The target is a GIY-YIG domain-containing protein from Elopomorpha, and the sequence shown may be only one domain of it.

Target sequence: MAEAGPSSQNTTARPDPSKPPGIGQCGSAGCICCKHIWRGHDQFQSTTTKQRYKITQHLTCKTPSVVYIIECKKCPVQYVGKTSTTLQRRFGDYRASIKRCQHRPIADHFNQKSHTINDLIIYPIKQVCGYKALKKEQDHWIRELRTFDHGLNLESYKHGKYV

Starting binder, a 91-residue minibinder: NKILKKLLKEAKKFIKKALKEIERMRDDPKGYKKIKKEIKKELKKLAKKMKKKSKKDREKNLVKIVEKAADSEDVEDAVDLLEEAVEELEQ

Co-folded model of the target and the binder:
Amino acid sequence: MAEAGPSSQNTTARPDPSKPPGIGQCGSAGCICCKHIWRGHDQFQSTTTKQRYKITQHLTCKTPSVVYIIECKKCPVQYVGKTSTTLQRRFGDYRASIKRCQHRPIADHFNQKSHTINDLIIYPIKQVCGYKALKKEQDHWIRELRTFDHGLNLESYKHGKYV
Amino acid sequence: NKILKKLLKEAKKFIKKALKEIERMRDDPKGYKKIKKEIKKELKKLAKKMKKKSKKDREKNLVKIVEKAADSEDVEDAVDLLEEAVEELEQ
Repeated sequence: MAEAGPSSQNTTARPDPSKPPGIGQCGSAGCICCKHIWRGHDQFQSTTTKQRYKITQHLTCKTPSVVYIIECKKCPVQYVGKTSTTLQRRFGDYRASIKRCQHRPIADHFNQKSHTINDLIIYPIKQVCGYKALKKEQDHWIRELRTFDHGLNLESYKHGKYV
Repeated sequence: NKILKKLLKEAKKFIKKALKEIERMRDDPKGYKKIKKEIKKELKKLAKKMKKKSKKDREKNLVKIVEKAADSEDVEDAVDLLEEAVEELEQ
């Protein structure tokens, strides 16, 4: 169990087994990430294969060390990301990237005609402890959801997709 | 290639340090913006160093990745892409 302190959370927050599986609220008033999170769901679906998957942990935008999905309200595309920190922090990076019109896959997508950041949906799918395990889990979902070929995982040096 | 090996060694040293800084972001939410700026500043320094030494296509491509990372708002993705490139170039 993590204890709150004035300067930091000293341990990785673990999913609370007393709460139902799925995506919940973080409890912070005014959290801008929560406006874009798909709350109340314990499943997600590949926009490419239509296969459904369960979310077996209780996850929020404050759960650290997660694999997550970005979707678009207007396009049937997905992006698989990972973060050692939280989606609350990570969403801030995407918001800034979009505002700066950076040439990165997410920013490019939400800056195209007829798109805004309000079309961005983001949600965590699994907490995984450890950098190597987190990277392996991300790779699994990129492959499973085919986001390299049919989604927005367009930057990969290993697969020759980078600029 | 001796130049490429040197650049890869410098990049690996940076990646190790950057991953520790990313852990600090998790553990120190008040310092998030400052730590992000520190990582980006180090990336800019690394890019300048490497650019002066890069001459061949593989070296120049690595420099491009570091330069893009230094400008990125998403430092975690940037460090990941750099790590991937280093691993592939070492093989």

Every structure and binding outcome described here was generated by computational prediction; none was measured.

The first variant carries K33D, K68Y and L81I; scored against the target, it shows a predicted gain in affinity and becomes the reference. In the starting design, binder K68 on helix 3 pairs with target E155 but sits close to R104, a like charge. Y68 gives up the salt bridge, keeps its side-chain hydrogen bond to the backbone of H103, and packs against R104, Y157 and Y162. An aromatic ring probably suits this mixed patch better than a second positive charge. On helix 4, I81 still packs on Y157 but loses S156, while D33 on helix 2 only grazes R89.

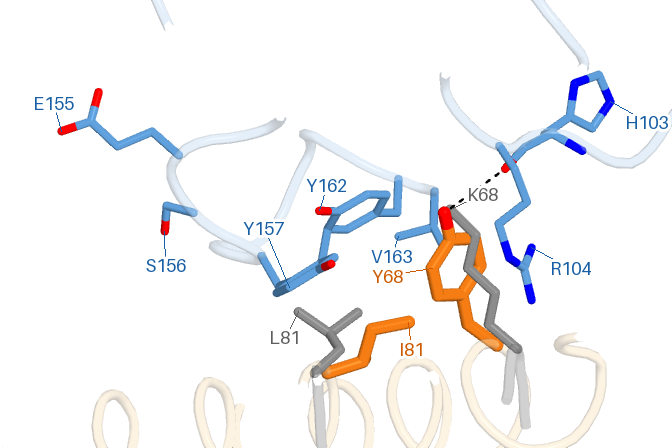
K68Y and L81I near target residues H103, R104, E155, S156, Y157, Y162 and V163, with the old side chains gray, the new ones orange and the target blue. Here and below, any dashes link polar atoms that lie close in one sampled model; the text follows the consensus of the predictions, so the two can differ.

If D71L, E76M, V79W and E88K are tested together, they should come out behind the reference, which stays in place. D71, at the end of helix 3, loses its salt bridge with target R100 on becoming leucine. On helix 4, M76 packs broadly around T83 and Y131 but gives up E76's hydrogen bonds to S84, W79 gains contact with Y131, and K88 loses the bond to S156. The binder also shifts, so the added bulk probably doesn't repay the lost polar contacts.

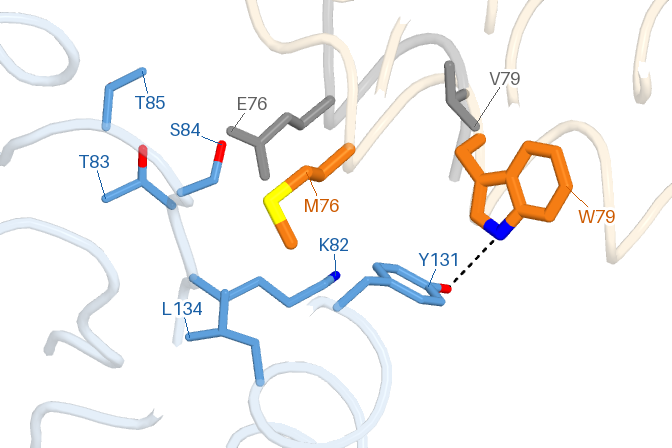
E76M and V79W near target residues K82, T83, S84, T85, Y131 and L134.

With Y68W, D77F, D80E and E88D, predicted binding comes out far weaker than for the reference, which is kept. In the reference, Y68 bonds to H103, D77 pairs with target R90, D80 pairs with K82, and E88 bonds to S156. The model does not settle on a reliable pose for the variant, so its new contacts can't be read. Replacing D77's charge with a greasy ring beside an arginine is a plausible part of the problem, but the four mutations can't be separated.

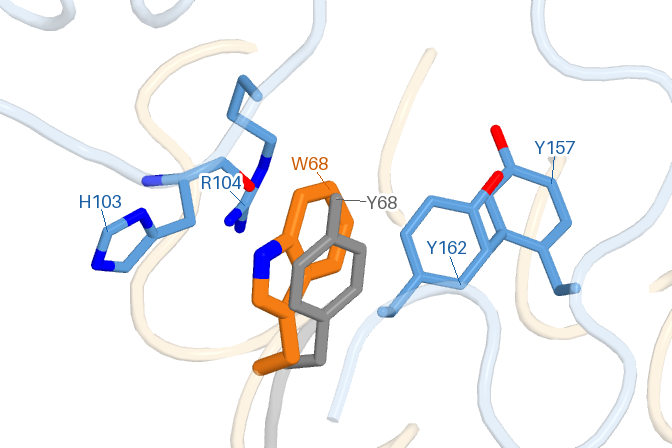
Y68W near target residues H103, R104, Y157 and Y162, with the variant laid onto the earlier design's pose.

Taken together, M25F and E73F appear to disfavor binding strongly in the prediction, and the reference stands. E73 lies in the loop before helix 4, where it packs on D93, A96 and S97 and pairs with R100. F73 still covers that surface, and even reaches Q102, but it has no charge to offer R100. D71 loses its own salt bridge with R100 as well. The likely lesson is that packing alone doesn't satisfy this arginine; M25 on helix 1 has little contact before or after.

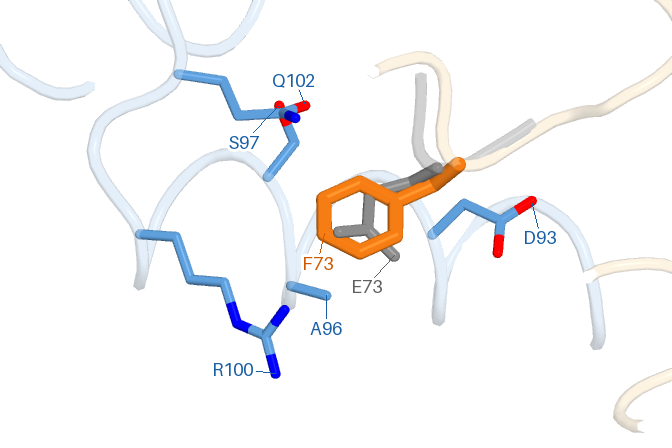
E73F near target residues D93, A96, S97, R100 and Q102.

Against the reference, L19Q, R26A, D27Q and E84K together likely win on predicted binding, and all four are carried forward. On helix 1, Q19 keeps the packing on target Y131, and A26 rests on S84 where R26 made only slight contact. Q27, in the loop after helix 1, touches nothing steadily. On helix 4, K84 still packs on Y157 but drops E84's bond to that residue's backbone. The contacts alone don't explain the gain.

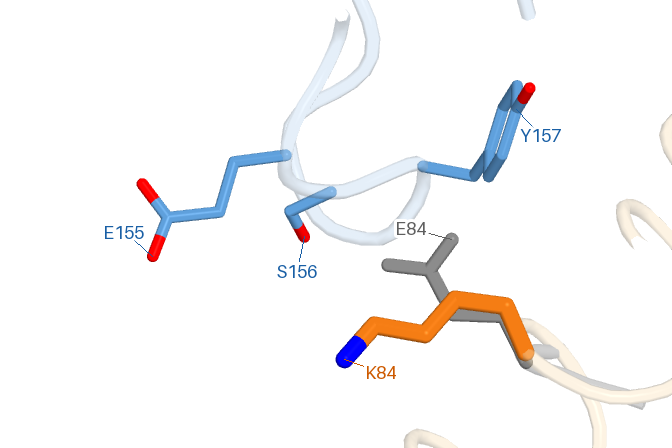
E84K near target residues E155, S156 and Y157.

Variant P29M, S72N, D74N and D77N, scored against the target: a large predicted loss in affinity, with the reference unchanged. D74, in the loop before helix 4, and D77, on that helix, both pair with target R90. As asparagines they keep similar size but lose their charge, and both salt bridges go. N72 also loses S72's bond to R104, while M29, at the start of helix 2, adds packing on T85 and R89. Losing two negative charges beside an arginine probably costs more than that packing returns.

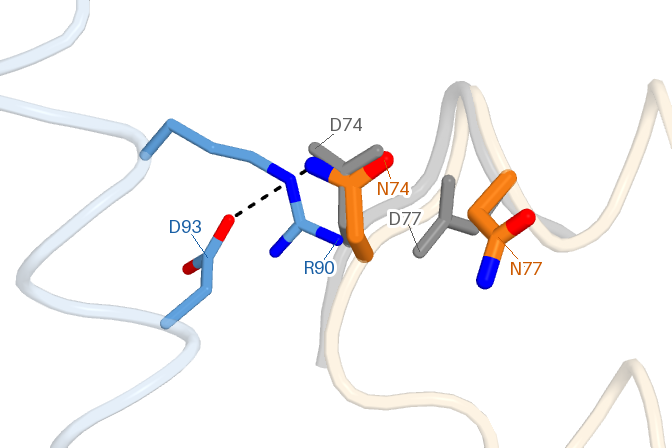
D74N and D77N near target residues R90 and D93.

If I22H, E73T and I81L are tested together, they should come out far behind the reference, which is retained. I22 on helix 1 packs on target Y131, and H22 loses that contact. T73 makes several hydrogen bonds, to S97 and Q102, but no salt bridge with R100. L81 packs on Y157 much as I81 did. Swapping a greasy side chain for a polar one at 22 and removing the charge at 73 are both plausible costs.

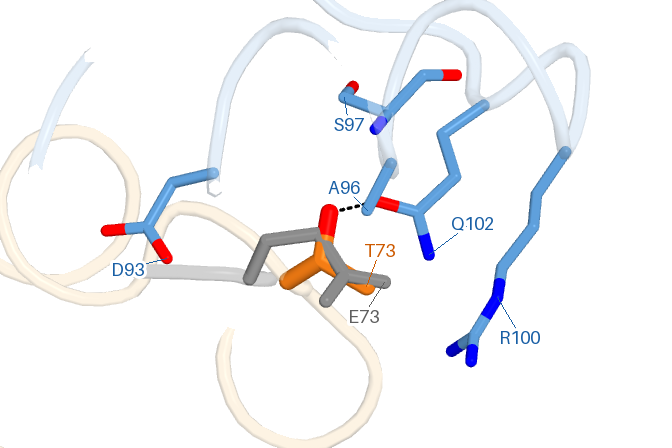
E73T near target residues D93, A96, S97, R100 and Q102.

With D71K and K84E, binding is predicted to be far weaker than for the reference, so neither is kept. D71 pairs with R100 and bonds to Q102; K71 retains only its backbone bond to Q102. E84 restores the starting residue but hardly contacts Y157. The likeliest problem is a positive charge at 71, placed where the target already presents R100.

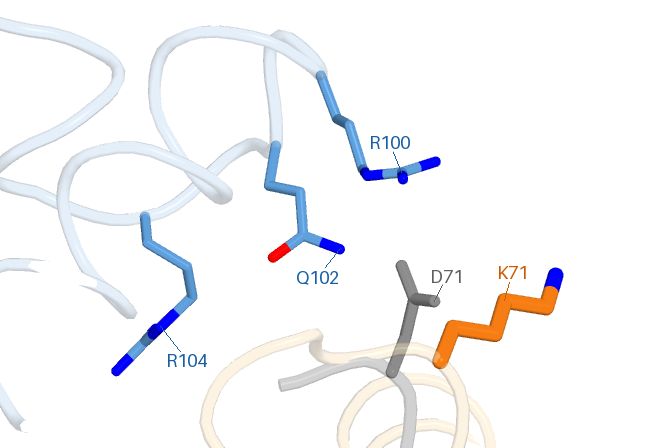
D71K near target residues R100, Q102 and R104.

Taken together, Q19E, A26G, S54A and I81T appear to disfavor binding in the prediction, and the reference remains. E19 keeps its packing on Y131 and even gains a salt bridge with target K135. G26, however, has less contact with S84 than A26, and T81 loses Y157 altogether. S54, on helix 3, has no steady contact in either form. The new salt bridge apparently doesn't offset the thinner packing elsewhere.

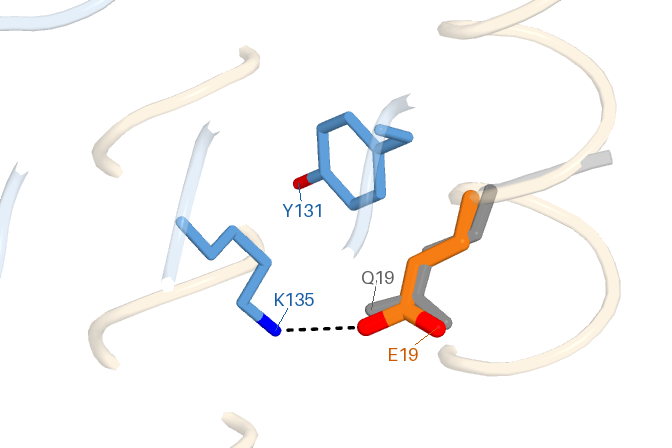
Q19E near target residues Y131 and K135.

Against the reference, Y68K and E73D together likely lose on predicted binding by a wide margin, and the reference holds. K68 brings back the starting residue, but in this context it loses H103 and R104 and only brushes Y162 and V163. D73 keeps the salt bridge with R100, yet no longer packs on D93 or S97. The shorter acid probably covers less of the surface, though its share of the loss can't be separated from K68's.

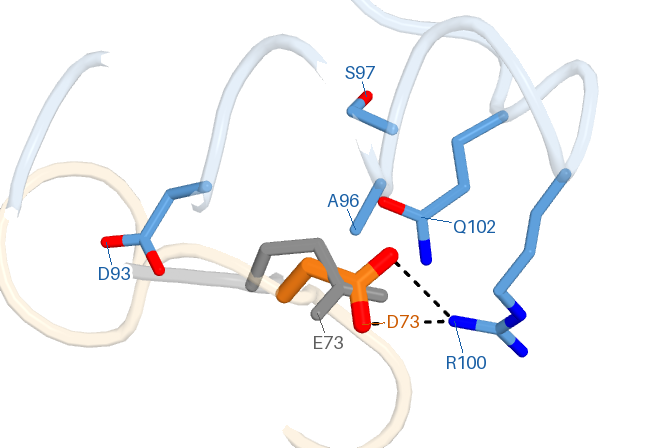
E73D near target residues D93, A96, S97, R100 and Q102.

Variant E23W, A26L and I81E, scored against the target: a large predicted loss in affinity, and the reference stays. E23 on helix 1 packs on Y131; W23 leaves it for a slight touch on S84. L26 is larger than A26 but makes only slight contact with P64, S84 and T85. E81 loses Y157, probably because a charged side chain is a poor substitute for a greasy one against that ring.

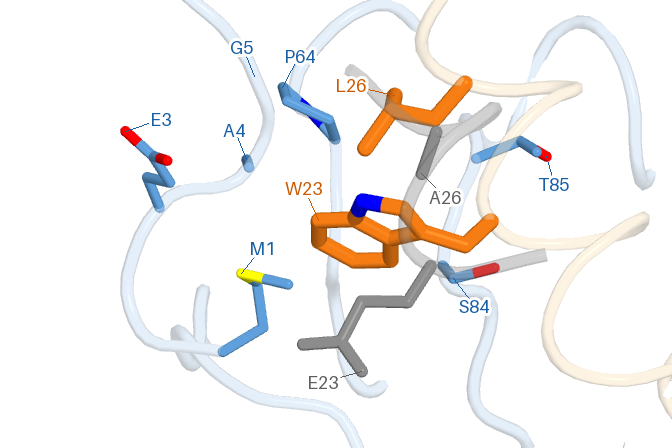
E23W and A26L near target residues M1, E3, A4, G5, P64, S84 and T85.

If E23I, Y68I and D80K are tested together, they should come out far behind the reference, which is unchanged. D80 on helix 4 pairs with target K82 and bonds to Y131, while Y68 holds H103 and R104. No reliable pose emerges for the variant, so its contacts stay unknown. Placing a lysine at 80, facing a target lysine, is a likely source of repulsion, but I23 and I68 may contribute too.

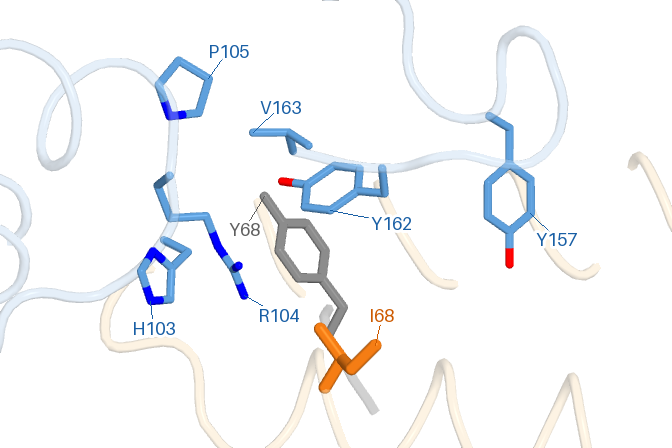
Y68I near target residues H103, R104, P105, Y157, Y162 and V163.

With E23D and I35L, predicted binding comes out stronger than for the reference, and both mutations are carried forward. D23 still packs on target Y131, adds G130, and its side chain bonds to the backbone of Y131. The shorter acid seems to fit this spot well. I35, on helix 2, has no steady target contact as isoleucine or leucine, so its contribution is unclear.

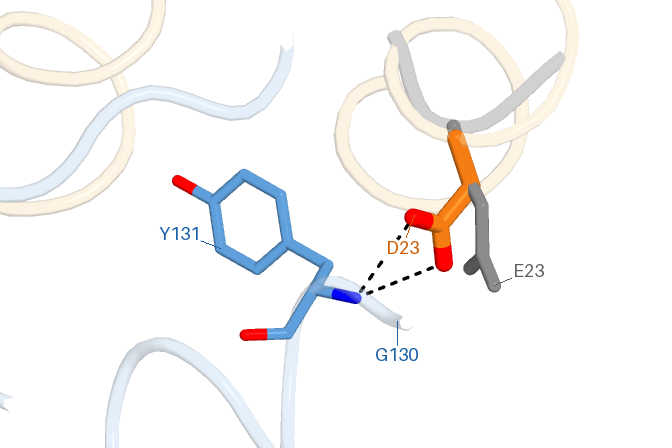
E23D near target residues G130 and Y131.

Taken together, Y68D and K84L appear to disfavor binding strongly in the prediction, and the reference is kept. D68 gains a salt bridge with R104 but loses the bond to H103 and the packing on Y157. L84 barely reaches S156, where K84 packed on Y157. At 68, charge pairing alone is probably no replacement for an aromatic ring.

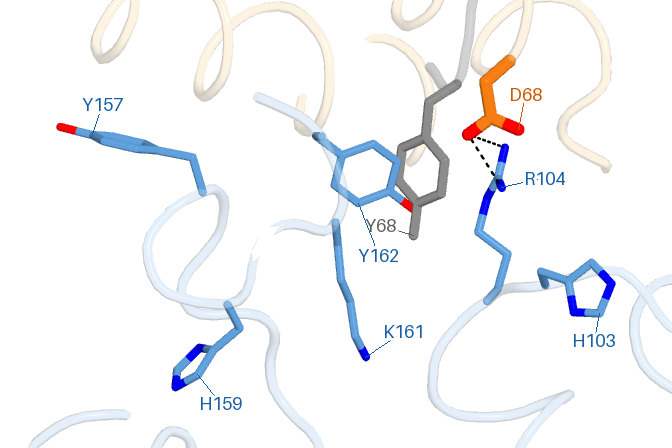
Y68D near target residues H103, R104, Y157, H159, K161 and Y162.

Against the reference, Y68F, E76D and K84L together likely lose on predicted binding, and heavily; the reference stands. F68 packs widely, on R104, Y157, Y162 and V163, but has no hydroxyl and loses the bond to H103. D76 keeps one bond to the backbone of S84 and loses the salt bridge with K82 along with its packing. L84 still packs on Y157. The shorter acid at 76 probably falls short of contacts that glutamate makes.

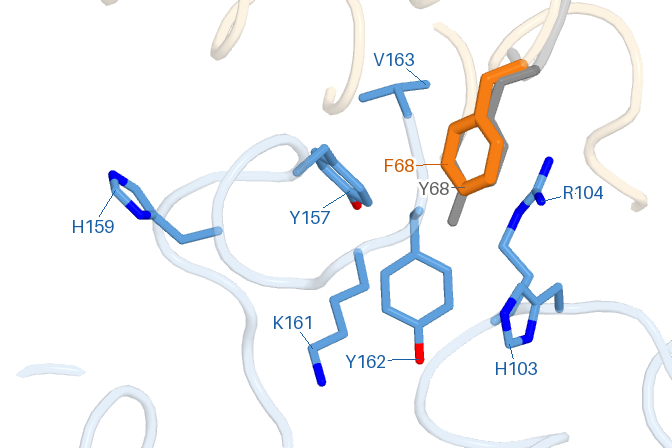
Y68F near target residues H103, R104, Y157, H159, K161, Y162 and V163.

Variant K36Q and Y68H, scored against the target: a predicted loss in affinity, leaving the reference as it was. K36 on helix 2 pairs with target D93, and neutral Q36 can't. H68 leaves H103, R104 and Y157 for Y162 and V163. The binder shifts, and D71 loses its salt bridge with R100. Either mutation could be behind this.

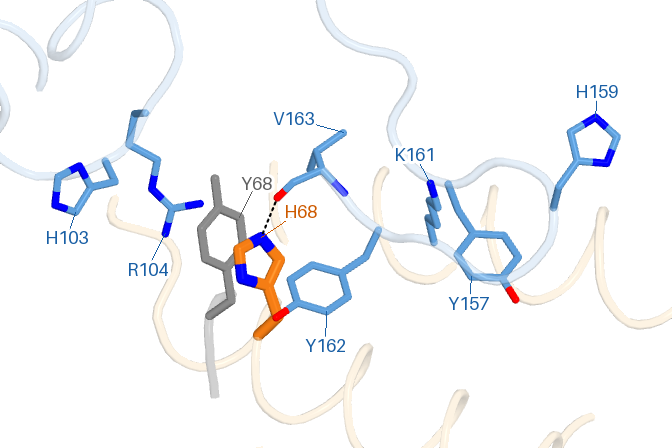
Y68H near target residues H103, R104, Y157, H159, K161, Y162 and V163.

If E73R and I81H are tested together, they should come out behind the reference, which is again retained. R73 still packs on D93, A96 and S97, but now sits near R100 with the same charge, and D71 loses its own salt bridge there. H81 keeps its packing on Y157. Repulsion at R100 is the likely cost.

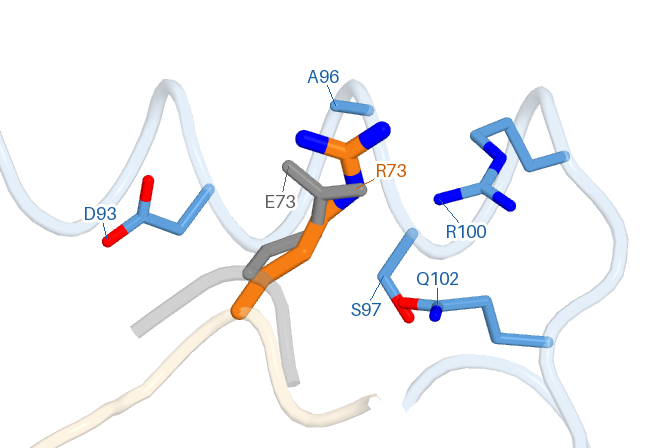
E73R near target residues D93, A96, S97, R100 and Q102.

The best design is therefore the reference set by E23D and I35L, which also carries L19Q, R26A, D27Q, K33D, K68Y, L81I and E84K. It is predicted to bind far better than the starting design.

Final binder sequence: NKILKKLLKEAKKFIKKAQKEIDRMAQDPKGYDKLKKEIKKELKKLAKKMKKKSKKDREKNLVKIVEYAADSEDVEDAVDILEKAVEELEQ

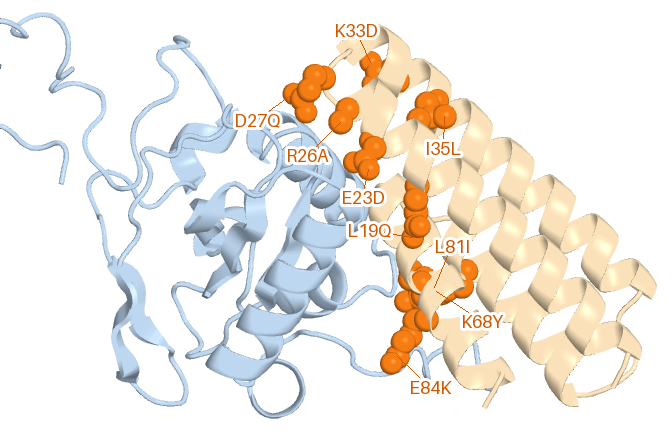
The whole final complex, with the target pale blue, the binder pale orange, and the side chains that differ from the start shown as orange spheres.

What the predictions favor for this target is, above all, well-placed negative charge. Its surface offers R90, R100 and K82, and the binder meets them with D74 and D77, with D71 and E73, and with E76 and D80. Neutral, greasy or positive replacements at these positions appear only in losing variants. Length seems to matter too: aspartate at 73 or 76 and glutamate at 80 also lose, though always alongside other mutations. Position 36 is the exception, where a lysine suits target D93.

Position 68 wants a tyrosine, which combines a ring with a polar group; lysine, tryptophan, isoleucine, aspartate, phenylalanine and histidine all turn up in weaker variants, none tested alone. Around Y131, the predictions favor I22, Q19 and a short acid at 23. A small alanine at 26 does better than glycine or leucine in the variants tried. Near Y157, isoleucine at 81 and lysine at 84 belong to the best design, but the evidence for each is tangled with other changes. The things to avoid are positive charge facing the target's arginines and lysines, lost charge beside R90 and R100, and bulk added at the expense of polar contacts.